The binder covers a mostly helical surface of a YdhG-like domain-containing protein from Cellulomonas, where small nonpolar side chains lie among arginines and acidic residues.

Target sequence: MARGDAPASTVEEYLDALPAADAAALRRVRDEILALVPGGDQRISYQVPCVTYRDRPLVSLSRARDHLSLHLQSPPLARALAGTVTDVRWSGATAHFTADAPPSRATLEQVVRGRIAEVDARLDARSAGRG

Starting nanobody: DVQLVESGGGLVQAGGSLRLSCAASGFTGIPIYSYWGRQAPGKGREWVSGITKSGGLPAYASSVKGRFTISRDNAKNTLYLQMNNLKPEDTALYYCARLVLDLSTDEIYAYWGQGTQVTVSS

Modelled complex:
């Protein structure tokens, strides 16, 4: 937790505390992601905005001093996409971008649909094992 | 042997149509995502369209939306790309790709086919 300041308790509190251009960019990316997620929701998780799907973390967003980040929550998916998704800079499971060069819609669709499919596959496998 | 084999490419006039196929065989993990990409001369690779195993909403690059349709036949283990109203800028090597989840290793592996050439003349 930040020293001397309470961490944001809602996604909008987090975004409202950012420089205007960064907040607008992250809000736009968040809105595009939510539009792609059936039954998706959002919360603060580990002090940053997190989009959820089937009550699981799907992706997270954050602002650093020099960039904005989309956290895939999946190192394997990030590795699989890095060969063809080039409008962001990859660092592990994280895609870095700037307010004036946000991820394209095609990039967001690939990340989000890949994560949804990954979450579905893992949850469905657990249900089959219990059957 | 894991294989992805594309077919259906060729030479076509602008405004024409082609249907690409991608036959998959030898896979043992869970396919979670399949897509078509393309690479035009002098350009990097471009994602064109993707679809999930569950039949989730198919997705398209803006440059092809409304003209291309991705689909799959699970019984034949085949991915398709219907390409209508083709334009010279669609000229490229088209390849299919598959992301496969291996639950035993908790890894996702990416596989690509060799590609099939599509050439659209004006």
């Amino acid at each position: 937790m930040a020293r001397g300041d309470a961490p944001a308790s809602t996604v909008e509190e987090y975004l409202d505390a950012l420089p205007a251009a960064d907040a607008a960019a992250l809000r736009r990316v968040r809105d595009e992601i939510l539009a792609l997620v059936p039954g998706g929701d959002q919360r603060i998780s580990y002090q940053v905005p997190c989009v959820t799907y089937r009550d699981r973390p799907l992706v997270s967003l954050s602002r650093a001093r020099d960039h904005l980040s989309l956290h895939l929550q999946s190192p394997p998916l990030a590795r699989a996409l890095a060969g063809t998704v080039t409008d962001v800079r990859w660092s592990g499971a994280t895609a870095h971008f700037t307010a004036d060069a946000p991820p394209s819609r095609a990039t967001l669709e690939q990340v989000v649909r890949g994560r949804i499919a990954e979450v579905d596959a893992r949850l469905d496998a657990r249900s089959a094992g219990r059957g | 042997d894991v294989q992805l084999v594309e077919s259906g490419g060729g030479l076509v006039q602008a405004g024409g149509s082609l249907r690409l196929s991608c036959a998959a065989s030898g896979f043992t993990g869970i396919p979670i995502y399949s897509y078509w990409g393309r690479q035009a001369p002098g350009k990097g690779r471009e994602w064109v369209s993707g679809i999930t195993k569950s039949g989730g909403l198919p997705a398209y690059a803006s440059s092809v939306k409304g003209r291309f349709t991705i689909s799959r036949d699970n019984a034949k283990n085949t991915l398709y790309l219907q390409m209508n109203n083709l334009k010279p800028e669609d000229t490229a090597l088209y390849y299919c790709a598959r992301l496969v989840l291996d639950l035993s290793t908790d890894e996702i592996y990416a596989y690509w086919g060799q590609g099939t050439q599509v050439t659209v003349s004006s």

Residues are numbered sequentially along each chain, not by an antibody scheme. All structures and binding outcomes here come from prediction rather than measurement. Each trial makes one or two swaps in the best design so far, called the reference, which is initially the starting nanobody.

## Trial 1: D106->E and E107->V

The predicted binding outcome for these CDR3 swaps, against the reference, is a loss. Binder D106 and E107 form salt bridges with target R122 and R79, respectively. One acid is lengthened and the other removed, and the variant cannot be placed reliably. Either swap could be responsible.

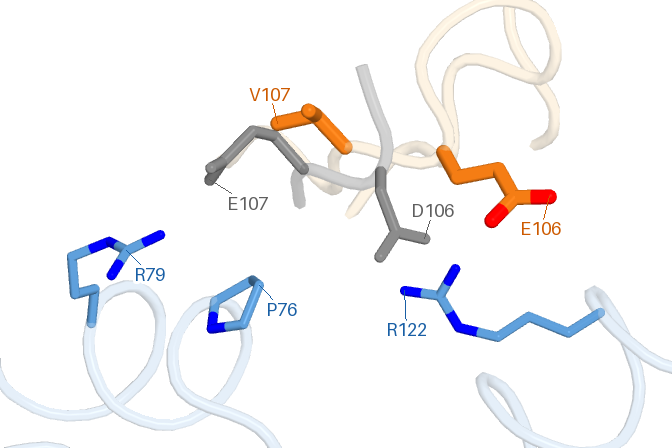
D106->E and E107->V overlaid on the earlier pose, with old side chains gray, new ones orange and target P76, R79 and R122 blue. The close-ups each come from a single predicted structure, whose polar contacts are dashed; the text follows the consensus of the predictions, so the two can differ.

## Trial 2: P31->D and A110->E

These swaps are expected to make the binder inferior to the reference. In CDR1, P31 has no consistent target contact, while A110 in CDR3 rests against target A80. The variant's pose is uncertain. Glutamate may suit that small nonpolar contact poorly, but its effect is not isolated.

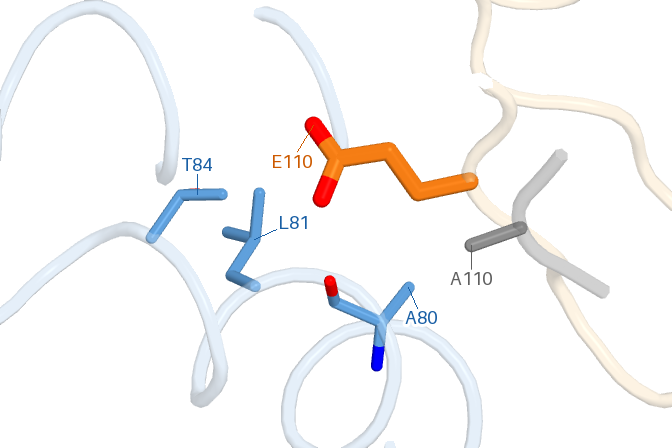
A110->E beside target A80, L81 and T84.

## Trial 3: A110->K

The modelled interface with A110->K is likely worse than that of the reference. A long, positive side chain replaces the methyl group facing target A80, and no dependable pose results. Together with the glutamate variant, this suggests a preference for a small, uncharged residue.

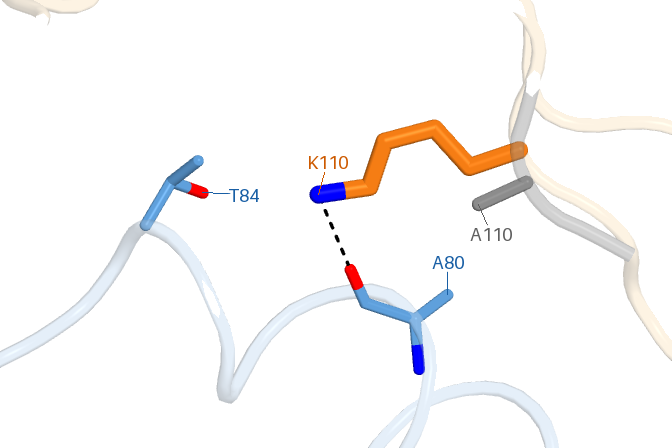
A110->K beside target A80 and T84.

## Trial 4: I32->L

For I32->L in CDR1, the computed outcome is a gain, and this design becomes the reference. Both isoleucine and leucine lie against target A117 and E118, so the contacts alone do not explain the difference. Leucine, branching farther from the backbone, may fit this helix more comfortably.

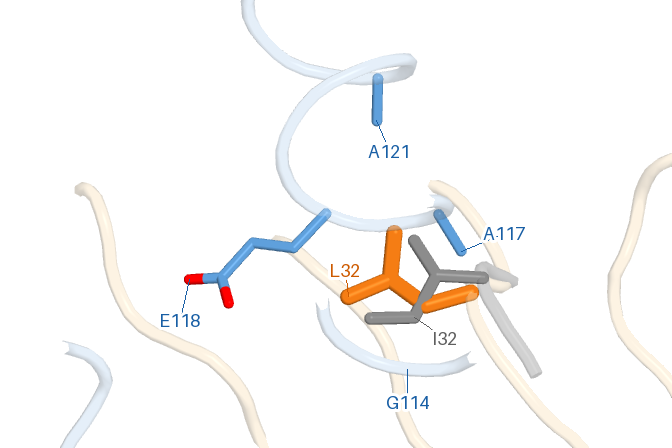
I32->L with target G114, A117, E118 and A121.

## Trial 5: L99->V

L99->V in CDR3 is predicted to leave the binder far inferior to the reference. Leucine only grazes target L77 and A80, yet the valine variant has no reliable placement. Such light contact hardly explains the loss; the longer side chain may also support the loop's shape.

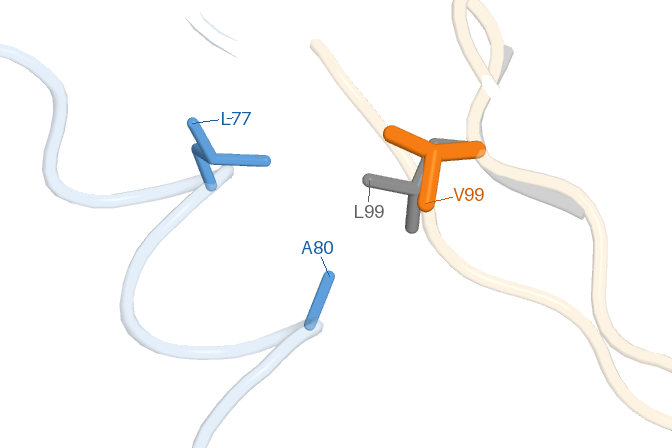
L99->V near target L77 and A80.

## Trial 6: L101->W

With L101->W in CDR3, predicted binding is far worse than for the reference. Leucine sits against target A121 and R122, whereas tryptophan leaves the pose unresolved. Both are hydrophobic, so the bulk or shape of the indole ring may be the obstacle.

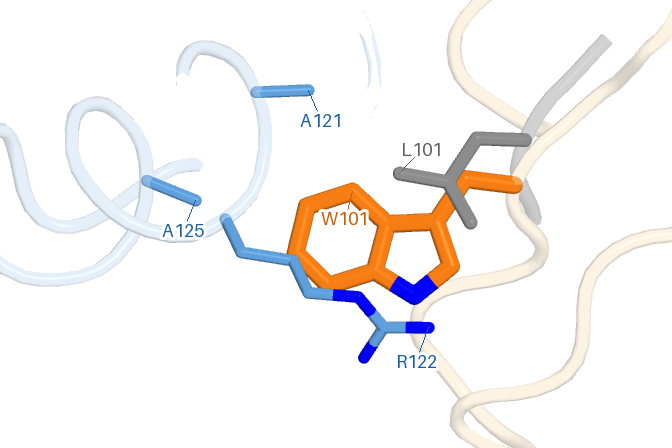
L101->W with target A121, R122 and A125.

## Trial 7: A59->N and L101->D

The modelled outcome for this pair is a large loss against the reference. Binder A59, in CDR2, contacts target E109, and binder L101 contacts target A121 and R122. The variant lacks a trustworthy pose. Aspartate could in principle pair with arginine, but it gives up nonpolar surface; the asparagine may also contribute.

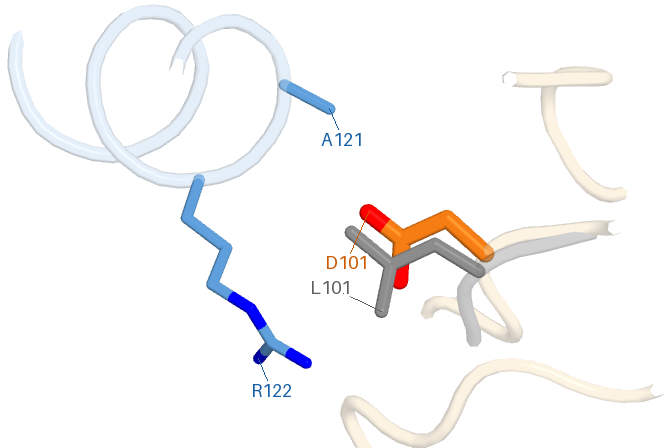
L101->D overlaid on the earlier pose, with target A121 and R122.

## Trial 8: L57->F

L57->F in CDR2 is expected to put the binder on par with the reference, and is not kept. Leucine packs against target R113 and hydrogen-bonds to it through the backbone, while phenylalanine merely brushes it. Elsewhere, binder I108 gains contact with target L77, but contacts with target G83, T84 and A125 disappear, with little apparent net effect.

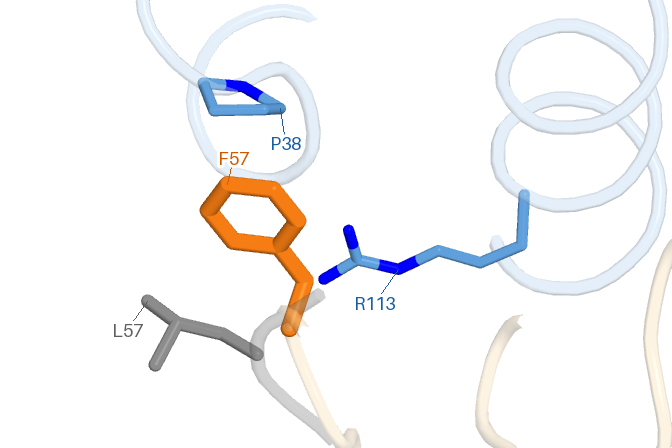
L57->F near target P38 and R113, with the old binder overlaid on the new pose.

## Trial 9: L32->I and L57->K

The computed interface for this pair is far worse than that of the reference. The first swap undoes the earlier gain beside target A117 and E118. The second puts a positive charge where leucine meets target R113, so repulsion may add to the cost, though the pose is too uncertain to tell.

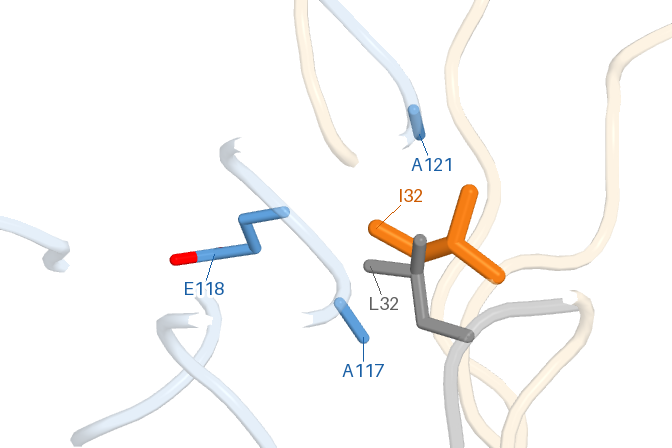
L32->I with target A117, E118 and A121.

## Trial 10: K53->Y and G55->R

The predicted outcome for these CDR2 swaps is a large gain, and both enter the reference. Binder position 53 has no persistent target contact before or after. Unlike glycine, binder R55 reaches the target, hydrogen-bonding to its Y53 and lying against its D120.

Binder S54 also gains a hydrogen bond to target D120, and binder T52 meets target A117, while contacts with target G83, T84 and A125 are lost. The new contacts point toward the arginine, but this trial does not separate the swaps.

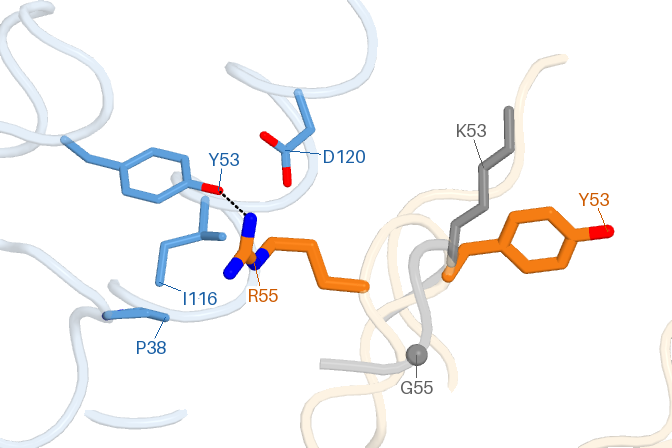
G55->R and K53->Y with target P38, Y53, I116 and D120, the old binder overlaid on the new pose.

## Trial 11: E107->D

In modelled binding, E107->D makes the design inferior to the reference. Glutamate forms a salt bridge with target R79, whereas aspartate only skims target R122. The charge is unchanged, so the shorter side chain probably lacks the reach for that bridge.

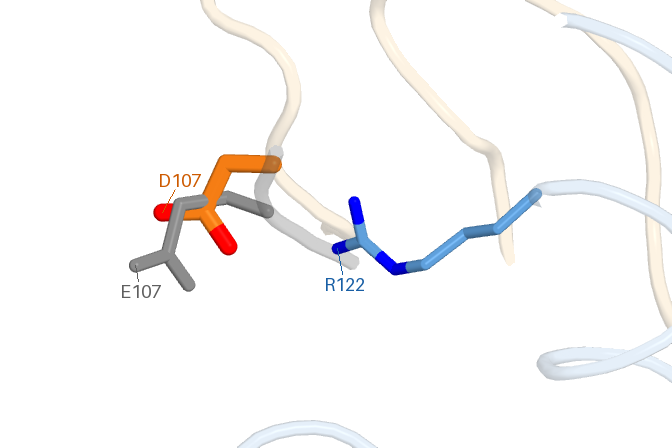
E107->D near target R122, with the old binder overlaid on the new pose.

## Trial 12: T105->E

The predicted interface with T105->E in CDR3 is likely better than that of the reference, and the swap is carried forward. Neither residue steadily touches the target, so contacts do not explain the gain. Longer-range attraction to the target's arginines is one possibility.

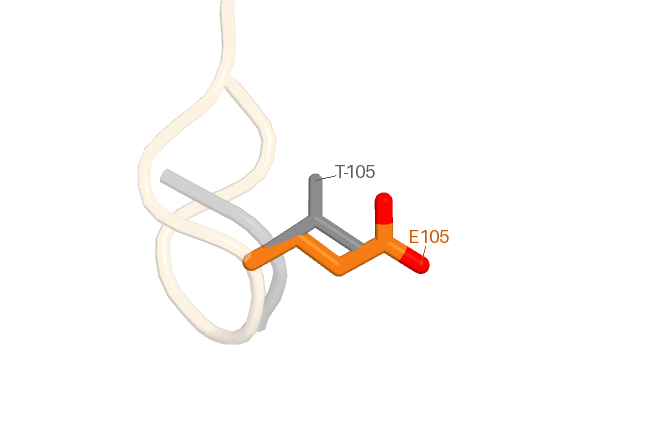
T105->E, with no target residue close enough to draw.

## Trial 13: R55->S

Against the reference, the computed outcome for R55->S is a large loss. Arginine lies against target P38 and hydrogen-bonds to target Y53. Serine keeps neither contact, and binder L57 also loses its packing against target R113. This single swap shows that the arginine matters in its own right, probably through its length and polar tip.

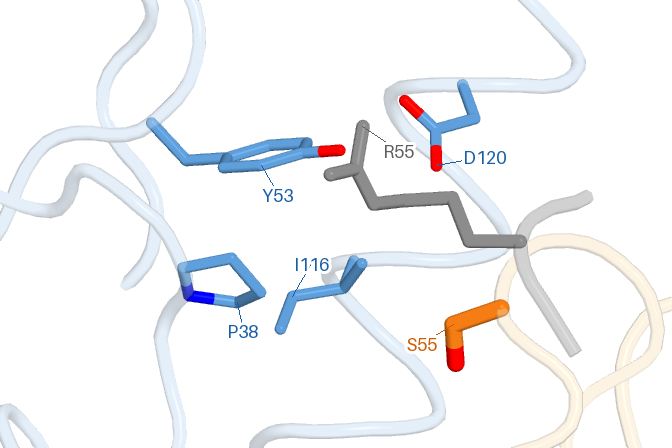
R55->S with target P38, Y53, I116 and D120.

## Trial 14: E107->Y

E107->Y is expected to make the binder inferior to the reference. Tyrosine still touches target R79 but cannot form the salt bridge, and binder R55 loses contact with target P38. Read alongside the aspartate variant, this suggests that both charge and reach matter.

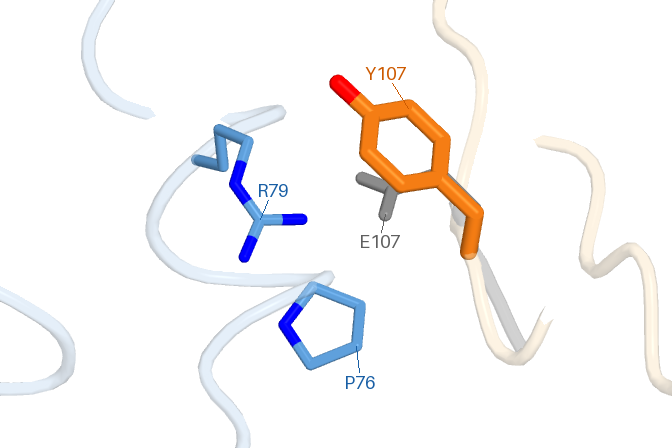
E107->Y beside target P76 and R79.

## Trial 15: R55->M and L101->Q

Modelled binding with these swaps is far worse than for the reference. Methionine lacks the group that hydrogen-bonds to target Y53, and glutamine makes the side chain facing target R122 polar. No convincing pose emerges, and the cost cannot be divided between them.

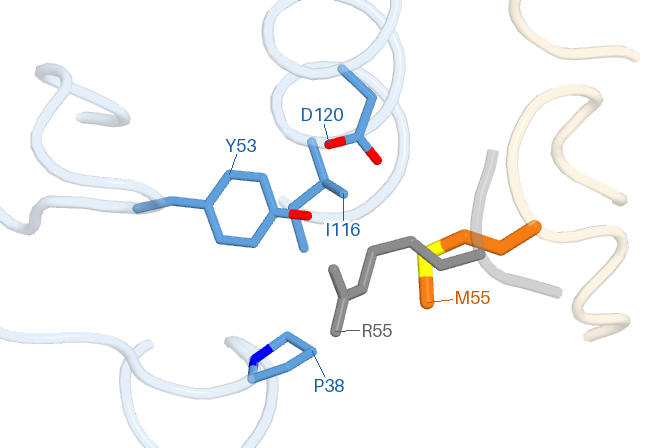
R55->M with target P38, Y53, I116 and D120.

## Trial 16: A59->R

The predicted outcome for A59->R, relative to the reference, is a large loss. Arginine keeps alanine's contact with target E109 and adds a salt bridge to it, while binder R55 gains another with target D120. However, the new charge sits near target R105, and binder L57 loses its packing against target P38 and R113. Repulsion and disturbed packing plausibly outweigh the bridges.

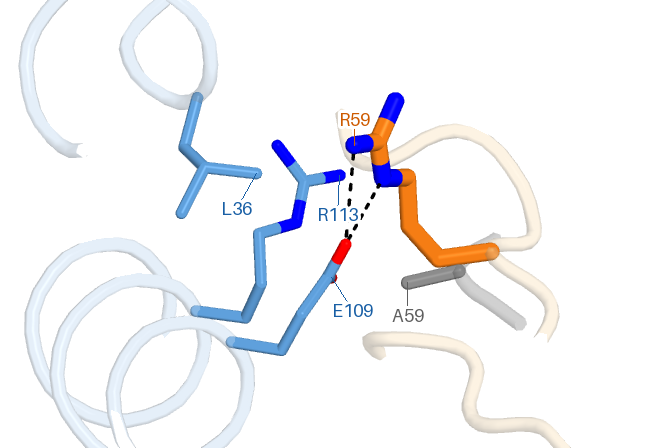
A59->R with target L36, E109 and R113.

## Trial 17: P58->T

P58->T in CDR2 is predicted to make the binder superior to the reference, and is kept. Proline makes only glancing contact with target R113, whereas threonine forms a backbone hydrogen bond to it. Removing the proline ring may free the backbone to adopt a suitable geometry.

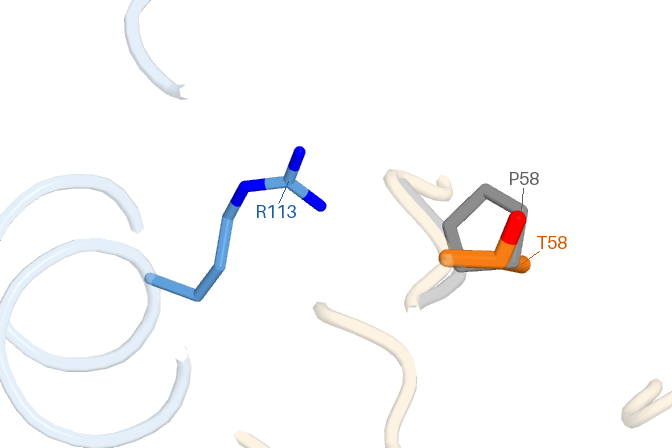
P58->T beside target R113.

## The resulting design

The best design overall carries I32->L, K53->Y, G55->R, P58->T and T105->E. Its interface is modelled with confidence, and its predicted binding is far better than that of the starting nanobody.

Final sequence: DVQLVESGGGLVQAGGSLRLSCAASGFTGIPLYSYWGRQAPGKGREWVSGITYSRGLTAYASSVKGRFTISRDNAKNTLYLQMNNLKPEDTALYYCARLVLDLSEDEIYAYWGQGTQVTVSS

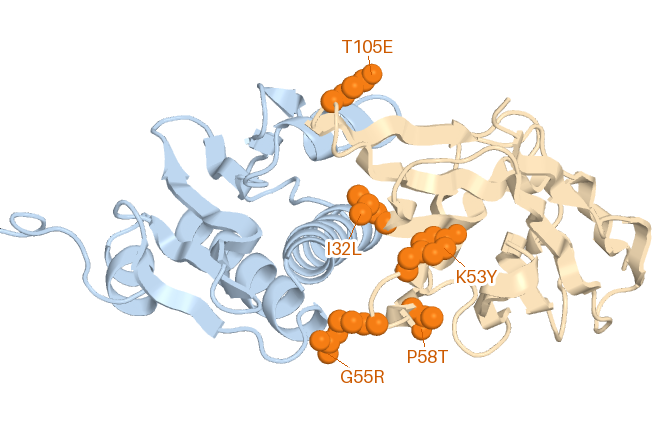
The final complex, with the target pale blue, the binder pale orange and side chains that differ from the start as orange spheres.

## What the target favors

The predictions favor a binder that lines the target helix around R113 and A117 with CDR1 and CDR2. Binder L32 and L57 supply nonpolar packing, S54 hydrogen-bonds to target D120, and the T58 backbone engages target R113. A long hydrogen-bond donor, arginine, is favored at binder position 55 to reach target P38 and Y53.

In CDR3, the favored pattern is leucine at 99 and 101, a small residue at 110, and glutamate at 105 and 107, the latter paired with target R79. Binder D106 retains its bridge to target R122, and binder I108 covers target P76, L77 and A80.

The predictions disfavor shortening binder residues 55, 99 or 107, removing the charge at 107, and placing tryptophan at 101, lysine at 110 or arginine at 59. Added salt bridges do not appear to compensate for disturbed packing and a nearby like charge.